# Reading an antibody interface with a RelE/ParE family toxin

The target, a type II toxin-antitoxin system RelE/ParE family toxin from the Rhizobium/Agrobacterium group: MKALRFTRMAEDDLASAYDYTVANFGTAQWDSYERSLKTALADLPNHPALGIDFSAVRPNVRRLIHRGHAIYYRIEIDHILVLRILGIRQDSGRHL

The starting antibody Fv: VH: QVQLQQSGADLVRPGASVKLSCTASGFSIRSGIIHWVKQRPEQGLEWIGRILKMLDIIKYAPKFQDKATLTADTSSNTAYLQLSSLTSEDTAVYYCGRFNHITSWGQGTTLTVSS VL: DIVMTQSQKLMSTSVGDRVSITCKASQIINKYLAWYQQKPGQSPKPLIYLASTRHTGVPDRFTGSGSGTDFTLTINNVQSDDLADYFCLQYYSELDTFGAGTKLELK

Predicted starting complex, target first:
């Protein structure tokens, strides 16, 4: 089973997602989103191909849509590297 | 509005331990990254480490690996820096800050370790 | 560890001048560099992140530039309120590191 790791940018993306979600939808929505997000992230090591191939935009990147956000990640030899967690309306080419 | 409120100044003896607090308002400590930074009077800023509780990420600078312990309590929305085996080298102002590019800084806690 | 070098420890300037403060990384950090201003007895204030992006409320006379290893904070039309210490921070690696700081003072 592969480990799950996060880039520094992905760490900040979570704080930004919290701010956006709470401001627009409230804390209950964030609590629900957090639970489902953690489940989705926990599934990636066991199912690395869950996201679609995003290589046309960025080499060796996959994209998994989760509840208004896109999880961008790379499959490494011994881990899954989460690169970004961006809102669907963000320009992924400029943020990757 | 995002704010980080730190615990008040502390005076402790060498060899003791201390636990400094940093309480967040305007965001959740669980999903936010909290950094800790040390500043001695004649020296610059030293990064101690960071914590992101939601993902169980805790990282320490090598110098602080055996000195500092970072924790967070979601119910009180408070991050903590515990310093052990205190010496005069630990006399400093300690700051907490949010995000990896550290945007919101607490007001600082002055720790004095007096022999 | 990535070493951040601010070769200028002290810079003297006059109100209205343009000042450039430099910061050099010991290895490539792309654009993951931040700048801070600190006055005596105060917490650091964020100025710039991602090498060139100003934080909210920072006057546009503060400009960040550079990428890779060589970075510059430029202060145009220096005001007396700009007299402070300035620190760079890299946040590219798992271990953050600060520069030693540059003190800006009036002639």
């Amino acid at each position: 089973m592969k480990a799950l790791r996060f880039t520094r940018m992905a760490e900040d993306d979570l704080a930004s997602a919290y701010d956006y979600t709470v401001a627009n939808f409230g804390t209950a929505q964030w609590d629900s989103y957090e639970r489902s997000l953690k489940t989705a992230l926990a599934d990636l090591p066991n199912h690395p191909a869950l996201g679609i191939d995003f290589s046309a935009v960025r080499p060796n990147v996959r994209r998994l849509i989760h509840r208004g956000h896109a999880i961008y990640y790379r499959i490494e030899i011994d881990h899954i590297l989460v690169l970004r967690i961006l809102g669907i309306r963000q320009d992924s080419g400029r943020h990757l | 509005q995002v704010q980080l409120q730190q615990s008040g100044a502390d005076l402790v003896r060498p060899g003791a331990s201390v636990k400094l607090s940093c309480t967040a308002s305007g965001f959740s400590i669980r999903s936010g990254i909290i950094h800790w930074v040390k500043q001695r009077p004649e020296q610059g800023l030293e990064w101690i480490g960071r914590i992101l509780k939601m993902l169980d990420i805790i990282k320490y600078a090598p110098k602080f690996q055996d000195k500092a312990t970072l924790t967070a309590d979601t119910s009180s929305n408070t991050a903590y820096l515990q310093l052990s085996s205190l010496t005069s080298e630990d006399t400093a102002v300690y700051y907490c800050g949010r995000f990896n590019h550290i945007t919101s800084w607490g007001q600082g806690t002055t720790l004095t370790v007096s022999s | 560890d990535i070493v951040m070098t601010q070769s200028q420890k002290l810079m003297s300037t006059s109100v209205g001048d343009r000042v450039s403060i430099t910061c050099k990384a010991s290895q490539i950090i792309n654009k993951y560099l931040a700048w801070y201003q600190q006055k005596p007895g105060q917490s650091p204030k964020p100025l710039i992140y991602l090498a060139s992006t100003r934080h909210t409320g920072v006057p546009d006379r503060f400009t960040g530039s550079g990428s890779g290893t060589d970075f510059t904070l430029t202060i145009n039309n220096v005001q007396s309120d700009d007299l402070a210490d300035y620190f760079c921070l890299q946040y590219y690696s798992e271990l953050d590191t600060f520069g030693a700081g540059t003190k800006l003072e009036l002639k």

The site is mostly helical, mixing charged residues (Arg8, Glu11, Asp12, Asp19, Glu34, Lys38) with nonpolar and aromatic ones (Phe6, Met9, Leu14, Ala15, Tyr18, Trp30). Binder residues are marked HC (heavy chain) or LC (light chain), and unmarked residues are the target's. Numbering is sequential along each chain.

All structures and binding changes here are computed, and none is confirmed by measurement. Each trial starts from the baseline, the best design so far.

## Trial 1

HC Phe99 rests against Asp12 and Ala15, while HC Asn100 hydrogen-bonds to Arg8, Glu11 and Asp12. True or false: HC p.Phe99His/p.Asn100Ile weakens binding?

Prediction: True, and greatly. The baseline stands.

HC His99 hydrogen-bonds to Asp12. HC Ile100 lies against Arg8, Met9 and Asp12, but bonds only to Arg8, through its backbone. Losing the polar network may hurt, though neither swap is isolated.

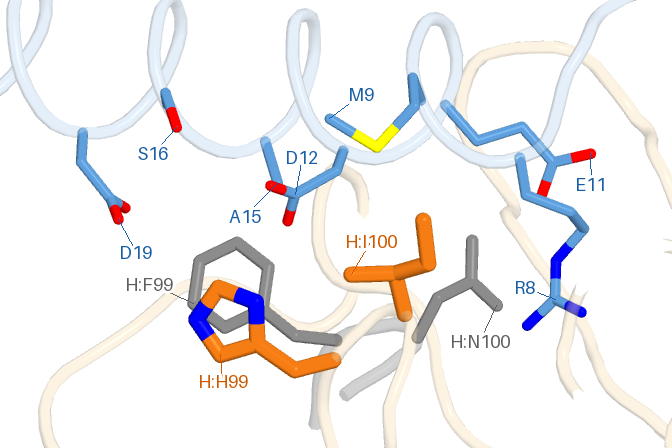
HC p.Phe99His/p.Asn100Ile near Arg8, Glu11 and Asp12, with old side chains gray, new ones orange and target residues blue. Dashes in these pictures mark polar contacts in a single prediction; a bond that most other predictions lack is treated as absent in the text.

## Trial 2

HC Ser31 sits against Tyr18 and Trp30, HC His101 grazes Asp12, and LC Glu94 grazes Arg8. Can you tell me whether HC p.Ser31Asn/p.His101Arg with LC p.Glu94Gln loses or gains affinity?

Prediction: It gains affinity. All three swaps enter the baseline.

HC Asn31 keeps both aromatic neighbours, HC Arg101 forms a salt bridge with Asp12, and LC Gln94 brushes Phe6 and Arg8. The new charge pair could help, but the credit belongs to the set.

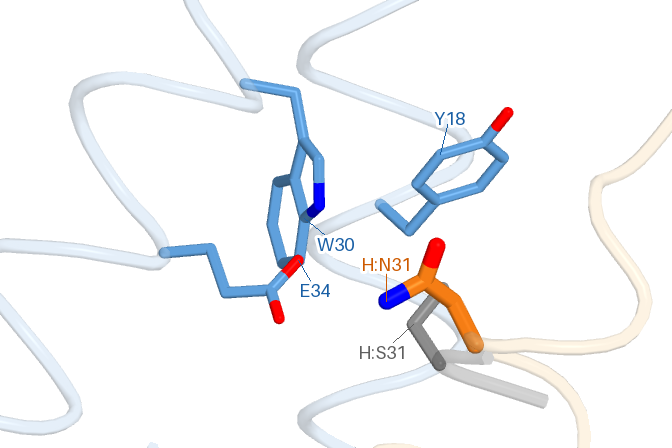
HC p.Ser31Asn beside Tyr18 and Trp30.

## Trial 3

HC Met54 touches Trp30 and Glu34, and its backbone hydrogen-bonds to Lys38. Does HC p.Met54Phe favour binding or disfavour it?

Prediction: Neither, it seems. The swap is not kept.

The ring meets Leu14, Glu34, Leu37 and Lys38 but leaves Trp30, perhaps trading one useful surface for another.

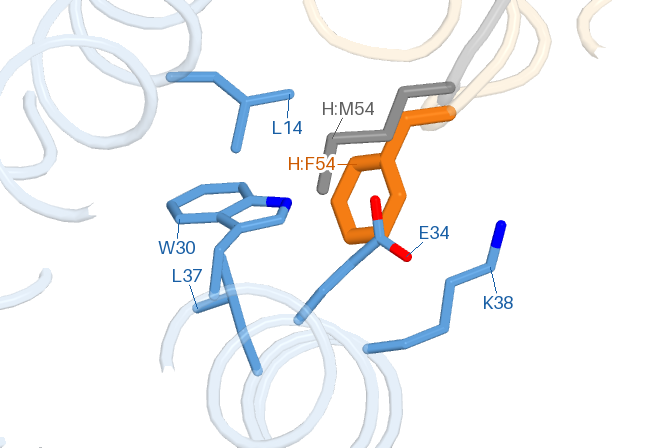
HC p.Met54Phe among Leu14, Trp30 and Leu37.

## Trial 4

HC Met54 still lies against Trp30 and Glu34, and HC Asn100 bonds to Arg8, Glu11 and Asp12. Good or bad for binding: HC p.Met54Leu/p.Asn100Leu?

Prediction: Neither good nor bad. The baseline stays.

HC Leu54 adds contact with Leu14. HC Leu100 merely rests on Asp12, and the HC Arg101 salt bridge disappears. Better packing may offset the lost polar bonds, or those bonds may be worth little.

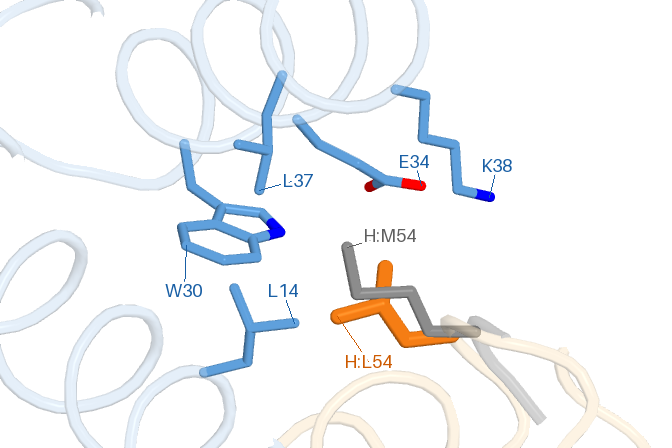
HC p.Met54Leu near Leu14, Trp30 and Glu34.

## Trial 5

HC Met54 touches Trp30 and Glu34, whereas HC Ile102 has no lasting target contact. Assume HC p.Met54Leu/p.Ile102Asn is introduced. Does binding drop?

Prediction: No, it rises. Both swaps are carried forward.

HC Leu54 settles against Leu14 and Glu34, and HC Asn102 hydrogen-bonds to Asp19. Elsewhere, HC Asn31 gains a bond to Trp30 while HC Asn100 loses its bonds to Arg8. Leucine plausibly suits the nonpolar surface at Leu14, but either swap could be responsible.

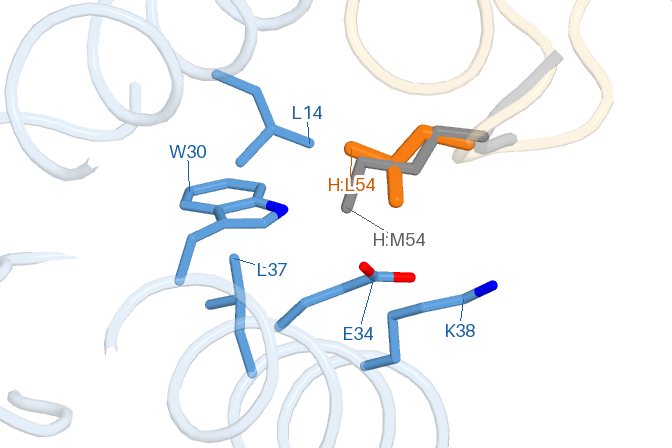
HC p.Met54Leu beside Leu14, Glu34 and Lys38.

## Trial 6

In this baseline, HC Arg101 no longer makes steady contact with the target. With HC p.Arg101Gln, would the binder hold on more firmly?

Prediction: No, about as firmly as before. Arginine stays.

HC Gln101 only skims Ser16. With the salt bridge already gone, there is probably little to lose.

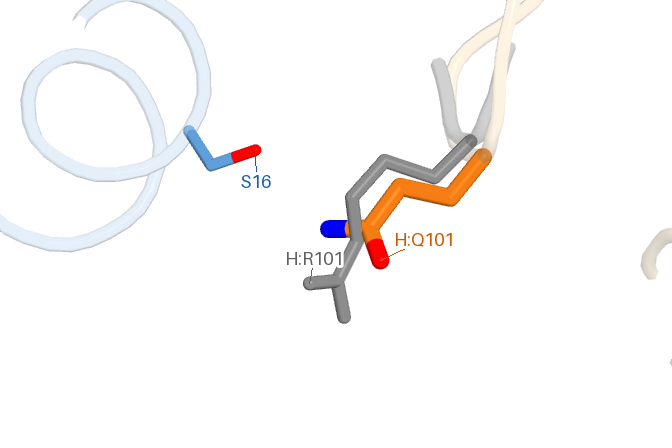
HC p.Arg101Gln near Ser16.

## Trial 7

HC Asn31 lies against Tyr18 and Trp30, hydrogen-bonding to the latter. HC Ile33 covers Glu11, Asp12 and Ala15. True or false: with HC p.Asn31Leu/p.Ile33Thr, binding falls below the baseline's?

Prediction: True, far below. Neither swap is kept.

HC Leu31 retains the aromatic contacts without the hydrogen bond, and HC Thr33 exchanges its packing for a bond to Glu11. HC Ser28 also releases Tyr18. One new bond apparently cannot repay these combined losses.

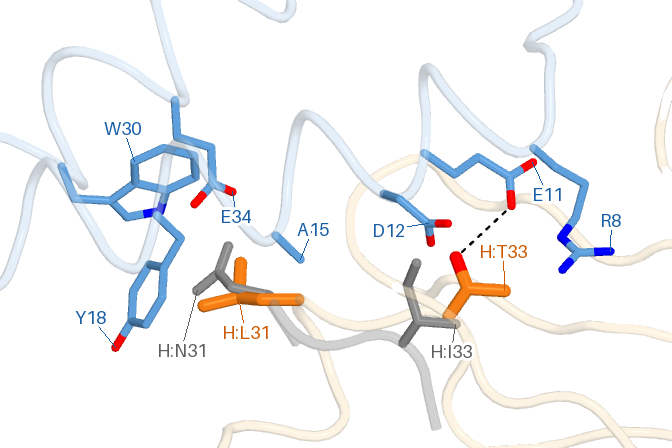
HC p.Asn31Leu/p.Ile33Thr facing Glu11, Ala15, Tyr18 and Trp30.

## Trial 8

LC Tyr92 leans on Met9. Would you say LC p.Tyr92Ser loses or gains affinity?

Prediction: Neither gain nor loss. The baseline is unchanged.

The small serine scarcely reaches Arg8 and Met9, which suggests that this ring's contact is dispensable.

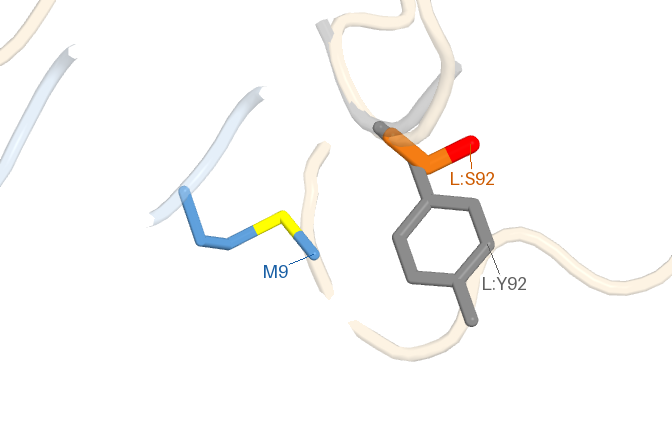
LC p.Tyr92Ser beside Met9.

## Trial 9

HC Leu52 rests against Glu11. Does HC p.Leu52Tyr favour binding or disfavour it?

Prediction: It favours binding, and joins the baseline.

HC Tyr52 keeps Glu11, reaches Ala15 and hydrogen-bonds to that residue's backbone. LC Tyr32 also gains a bond to Arg84. This lone swap earns the credit, probably because tyrosine offers the helix both a broad ring and a hydroxyl.

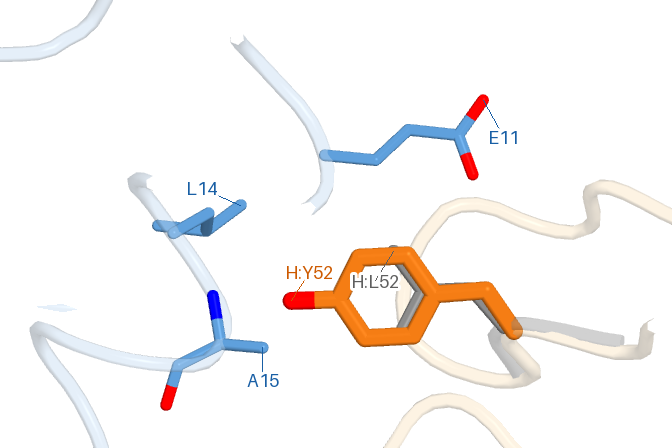
HC p.Leu52Tyr alongside Glu11, Leu14 and Ala15.

## Trial 10

HC Leu54 contacts Leu14, Glu34 and Lys38, HC Ile57 contacts Phe6 and Glu11, and HC Asn102 bonds to Asp19. Good or bad for binding: HC p.Leu54Phe/p.Ile57Pro/p.Asn102Gly?

Prediction: Very bad. The baseline stands.

The binder cannot be placed reliably on the target, so no contacts explain the result. Proline restricts a backbone and glycine loosens it, making altered loop shapes one possibility.

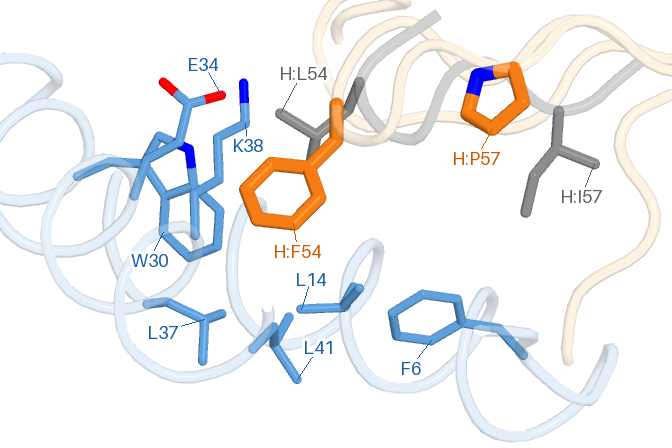
HC p.Leu54Phe/p.Ile57Pro with Phe6, Leu14 and Lys38.

## Trial 11

HC Leu55 nestles against Phe6 and Leu14. LC Tyr91 grazes Arg8 and Asp12, and LC Ser93 grazes Arg8. Suppose we introduce HC p.Leu55Tyr with LC p.Tyr91Val/p.Ser93Thr. Does binding drop?

Prediction: No, it stays level. Nothing is carried forward.

HC Tyr55 keeps both partners and adds Lys38 and Leu41, while both new LC residues remain marginal. Contacts lost elsewhere, at Arg8 and Ala15, may cancel any benefit.

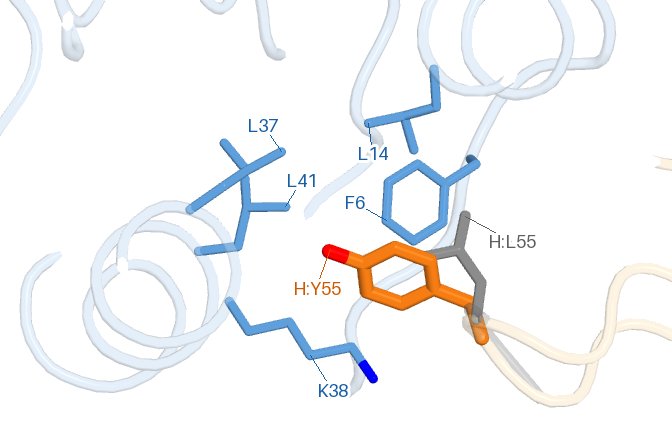
HC p.Leu55Tyr among Phe6, Leu14, Lys38 and Leu41.

## Trial 12

HC Asn31 engages Tyr18 and Trp30, HC Tyr52 engages Glu11 and Ala15, and LC Gln94 now hydrogen-bonds to the Phe6 backbone. Would restoring the starting residues, through HC p.Asn31Ser/p.Tyr52Leu and LC p.Gln94Glu, give a firmer hold?

Prediction: No, a much weaker one. The baseline stays.

HC Ser31 still bonds to Trp30 but no longer packs against it. HC Leu52 loses Ala15, and LC Glu94 disengages. Trial 9 suggests that removing the tyrosine explains at least part of the drop.

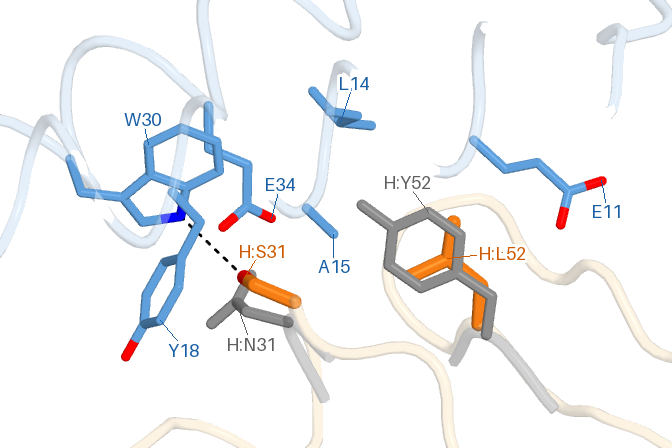
HC p.Asn31Ser/p.Tyr52Leu near Glu11, Ala15, Tyr18 and Trp30.

## Trial 13

HC Asn102 hydrogen-bonds to Asp19. True or false: HC p.Asn102Pro binds less well than the baseline?

Prediction: False, it binds about as well. Asparagine stays.

Proline makes no lasting contact, so the bond looks expendable, although a new one from HC Asn100 to Ser16 may compensate.

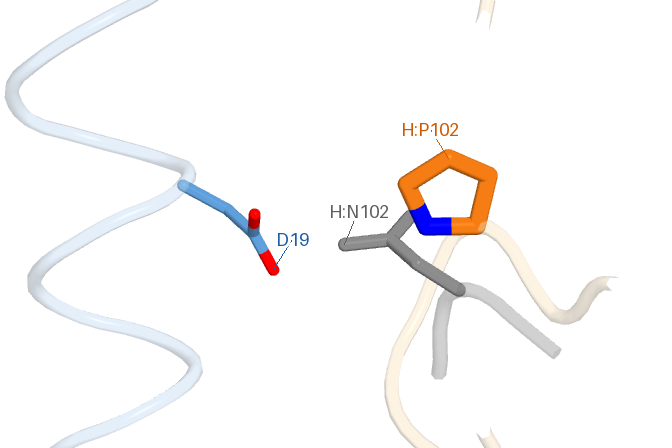
HC p.Asn102Pro near Asp19.

## Trial 14

HC Arg50 forms a salt bridge with Glu11 while lying against the like-charged Arg8. LC Tyr32 touches Met9 and bonds to Arg84, and LC Ser93 brushes Arg8. Can you tell me whether HC p.Arg50Pro with LC p.Tyr32His/p.Ser93Asp loses or gains affinity?

Prediction: It loses affinity. The swaps are dropped.

HC Pro50 loses touch with the target, LC His32 keeps only Met9, and LC Asp93 hardly reaches Arg8. HC Lys59 takes over the Glu11 salt bridge, yet the combined losses seem to outweigh both this and any relief from repulsion.

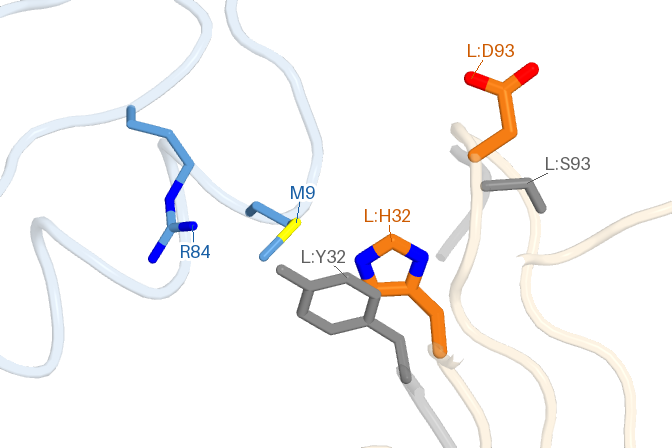
LC p.Tyr32His/p.Ser93Asp with Met9 and Arg84.

## Trial 15

HC Asn102 still bonds to Asp19. Does HC p.Asn102Ser favour binding or disfavour it?

Prediction: Neither, it seems. The baseline holds.

Serine only grazes Asp19, again suggesting that this hydrogen bond contributes little.

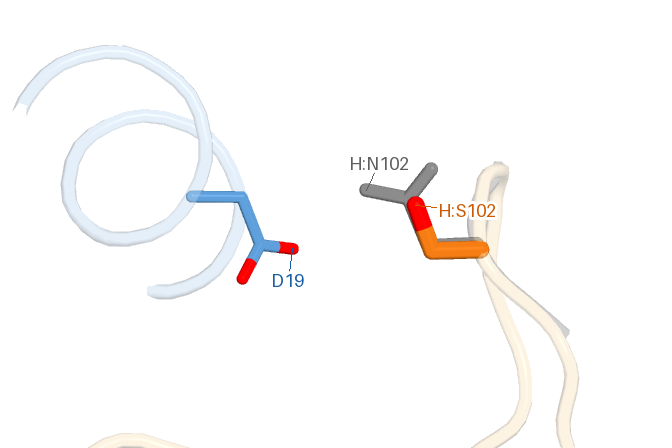
HC p.Asn102Ser beside Asp19.

## Trial 16

HC Ile33 covers Glu11 and Ala15, and HC Leu54 meets Leu14, Glu34 and Lys38. Good or bad for binding: HC p.Ile33Asp/p.Leu54Trp?

Prediction: Bad. Neither swap is kept.

HC Trp54 adds Leu37, Leu41 and a hydrogen bond to Glu34. HC Asp33, however, gives up its packing and puts a negative charge beside Glu11. That is the likelier culprit, though it is not tested alone.

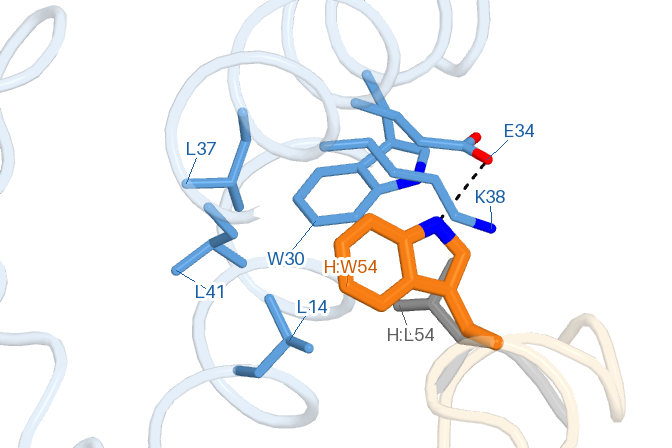
HC p.Leu54Trp among Glu34, Leu37 and Leu41.

## What the target wants

The overall best design: VH: QVQLQQSGADLVRPGASVKLSCTASGFSIRNGIIHWVKQRPEQGLEWIGRIYKLLDIIKYAPKFQDKATLTADTSSNTAYLQLSSLTSEDTAVYYCGRFNRNTSWGQGTTLTVSS VL: DIVMTQSQKLMSTSVGDRVSITCKASQIINKYLAWYQQKPGQSPKPLIYLASTRHTGVPDRFTGSGSGTDFTLTINNVQSDDLADYFCLQYYSQLDTFGAGTKLELK

It comes from trial 9, carries HC p.Ser31Asn/p.Leu52Tyr/p.Met54Leu/p.His101Arg/p.Ile102Asn and LC p.Glu94Gln, and is predicted to bind far better than the start, with a confidently modelled interface.

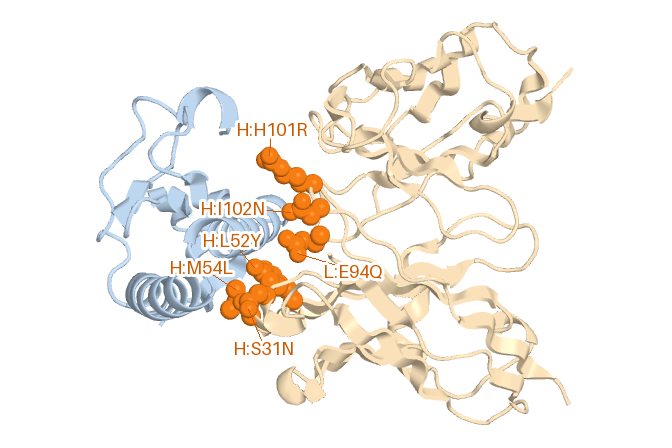
The final complex, target pale blue and binder pale orange, with side chains that differ from the start as orange spheres.

The predictions most clearly favour tyrosine at HC 52, spanning Glu11 and Ala15 and bonding to the target's backbone. On evidence from combined swaps, they also favour nonpolar packing by HC Ile33, HC Leu54 and HC Ile57, and neutral amides at HC 31, by Trp30, and LC 94, by Phe6.

Polar links complete the modelled interface: HC Arg50 to Glu11 and LC Tyr32 to Arg84, plus untested salt bridges from HC Arg30 to Glu34, HC Arg98 to Asp19 and LC Asp96 to Arg8. HC 101, HC 102 and LC 92 tolerate the single swaps tried, and larger rings at HC 54 or HC 55 show no predicted advantage.

The predictions argue against small polar or acidic residues at HC 33, proline at HC 50 or HC 57, and the HC His99/Ile100 pair, though each appears only among several simultaneous swaps.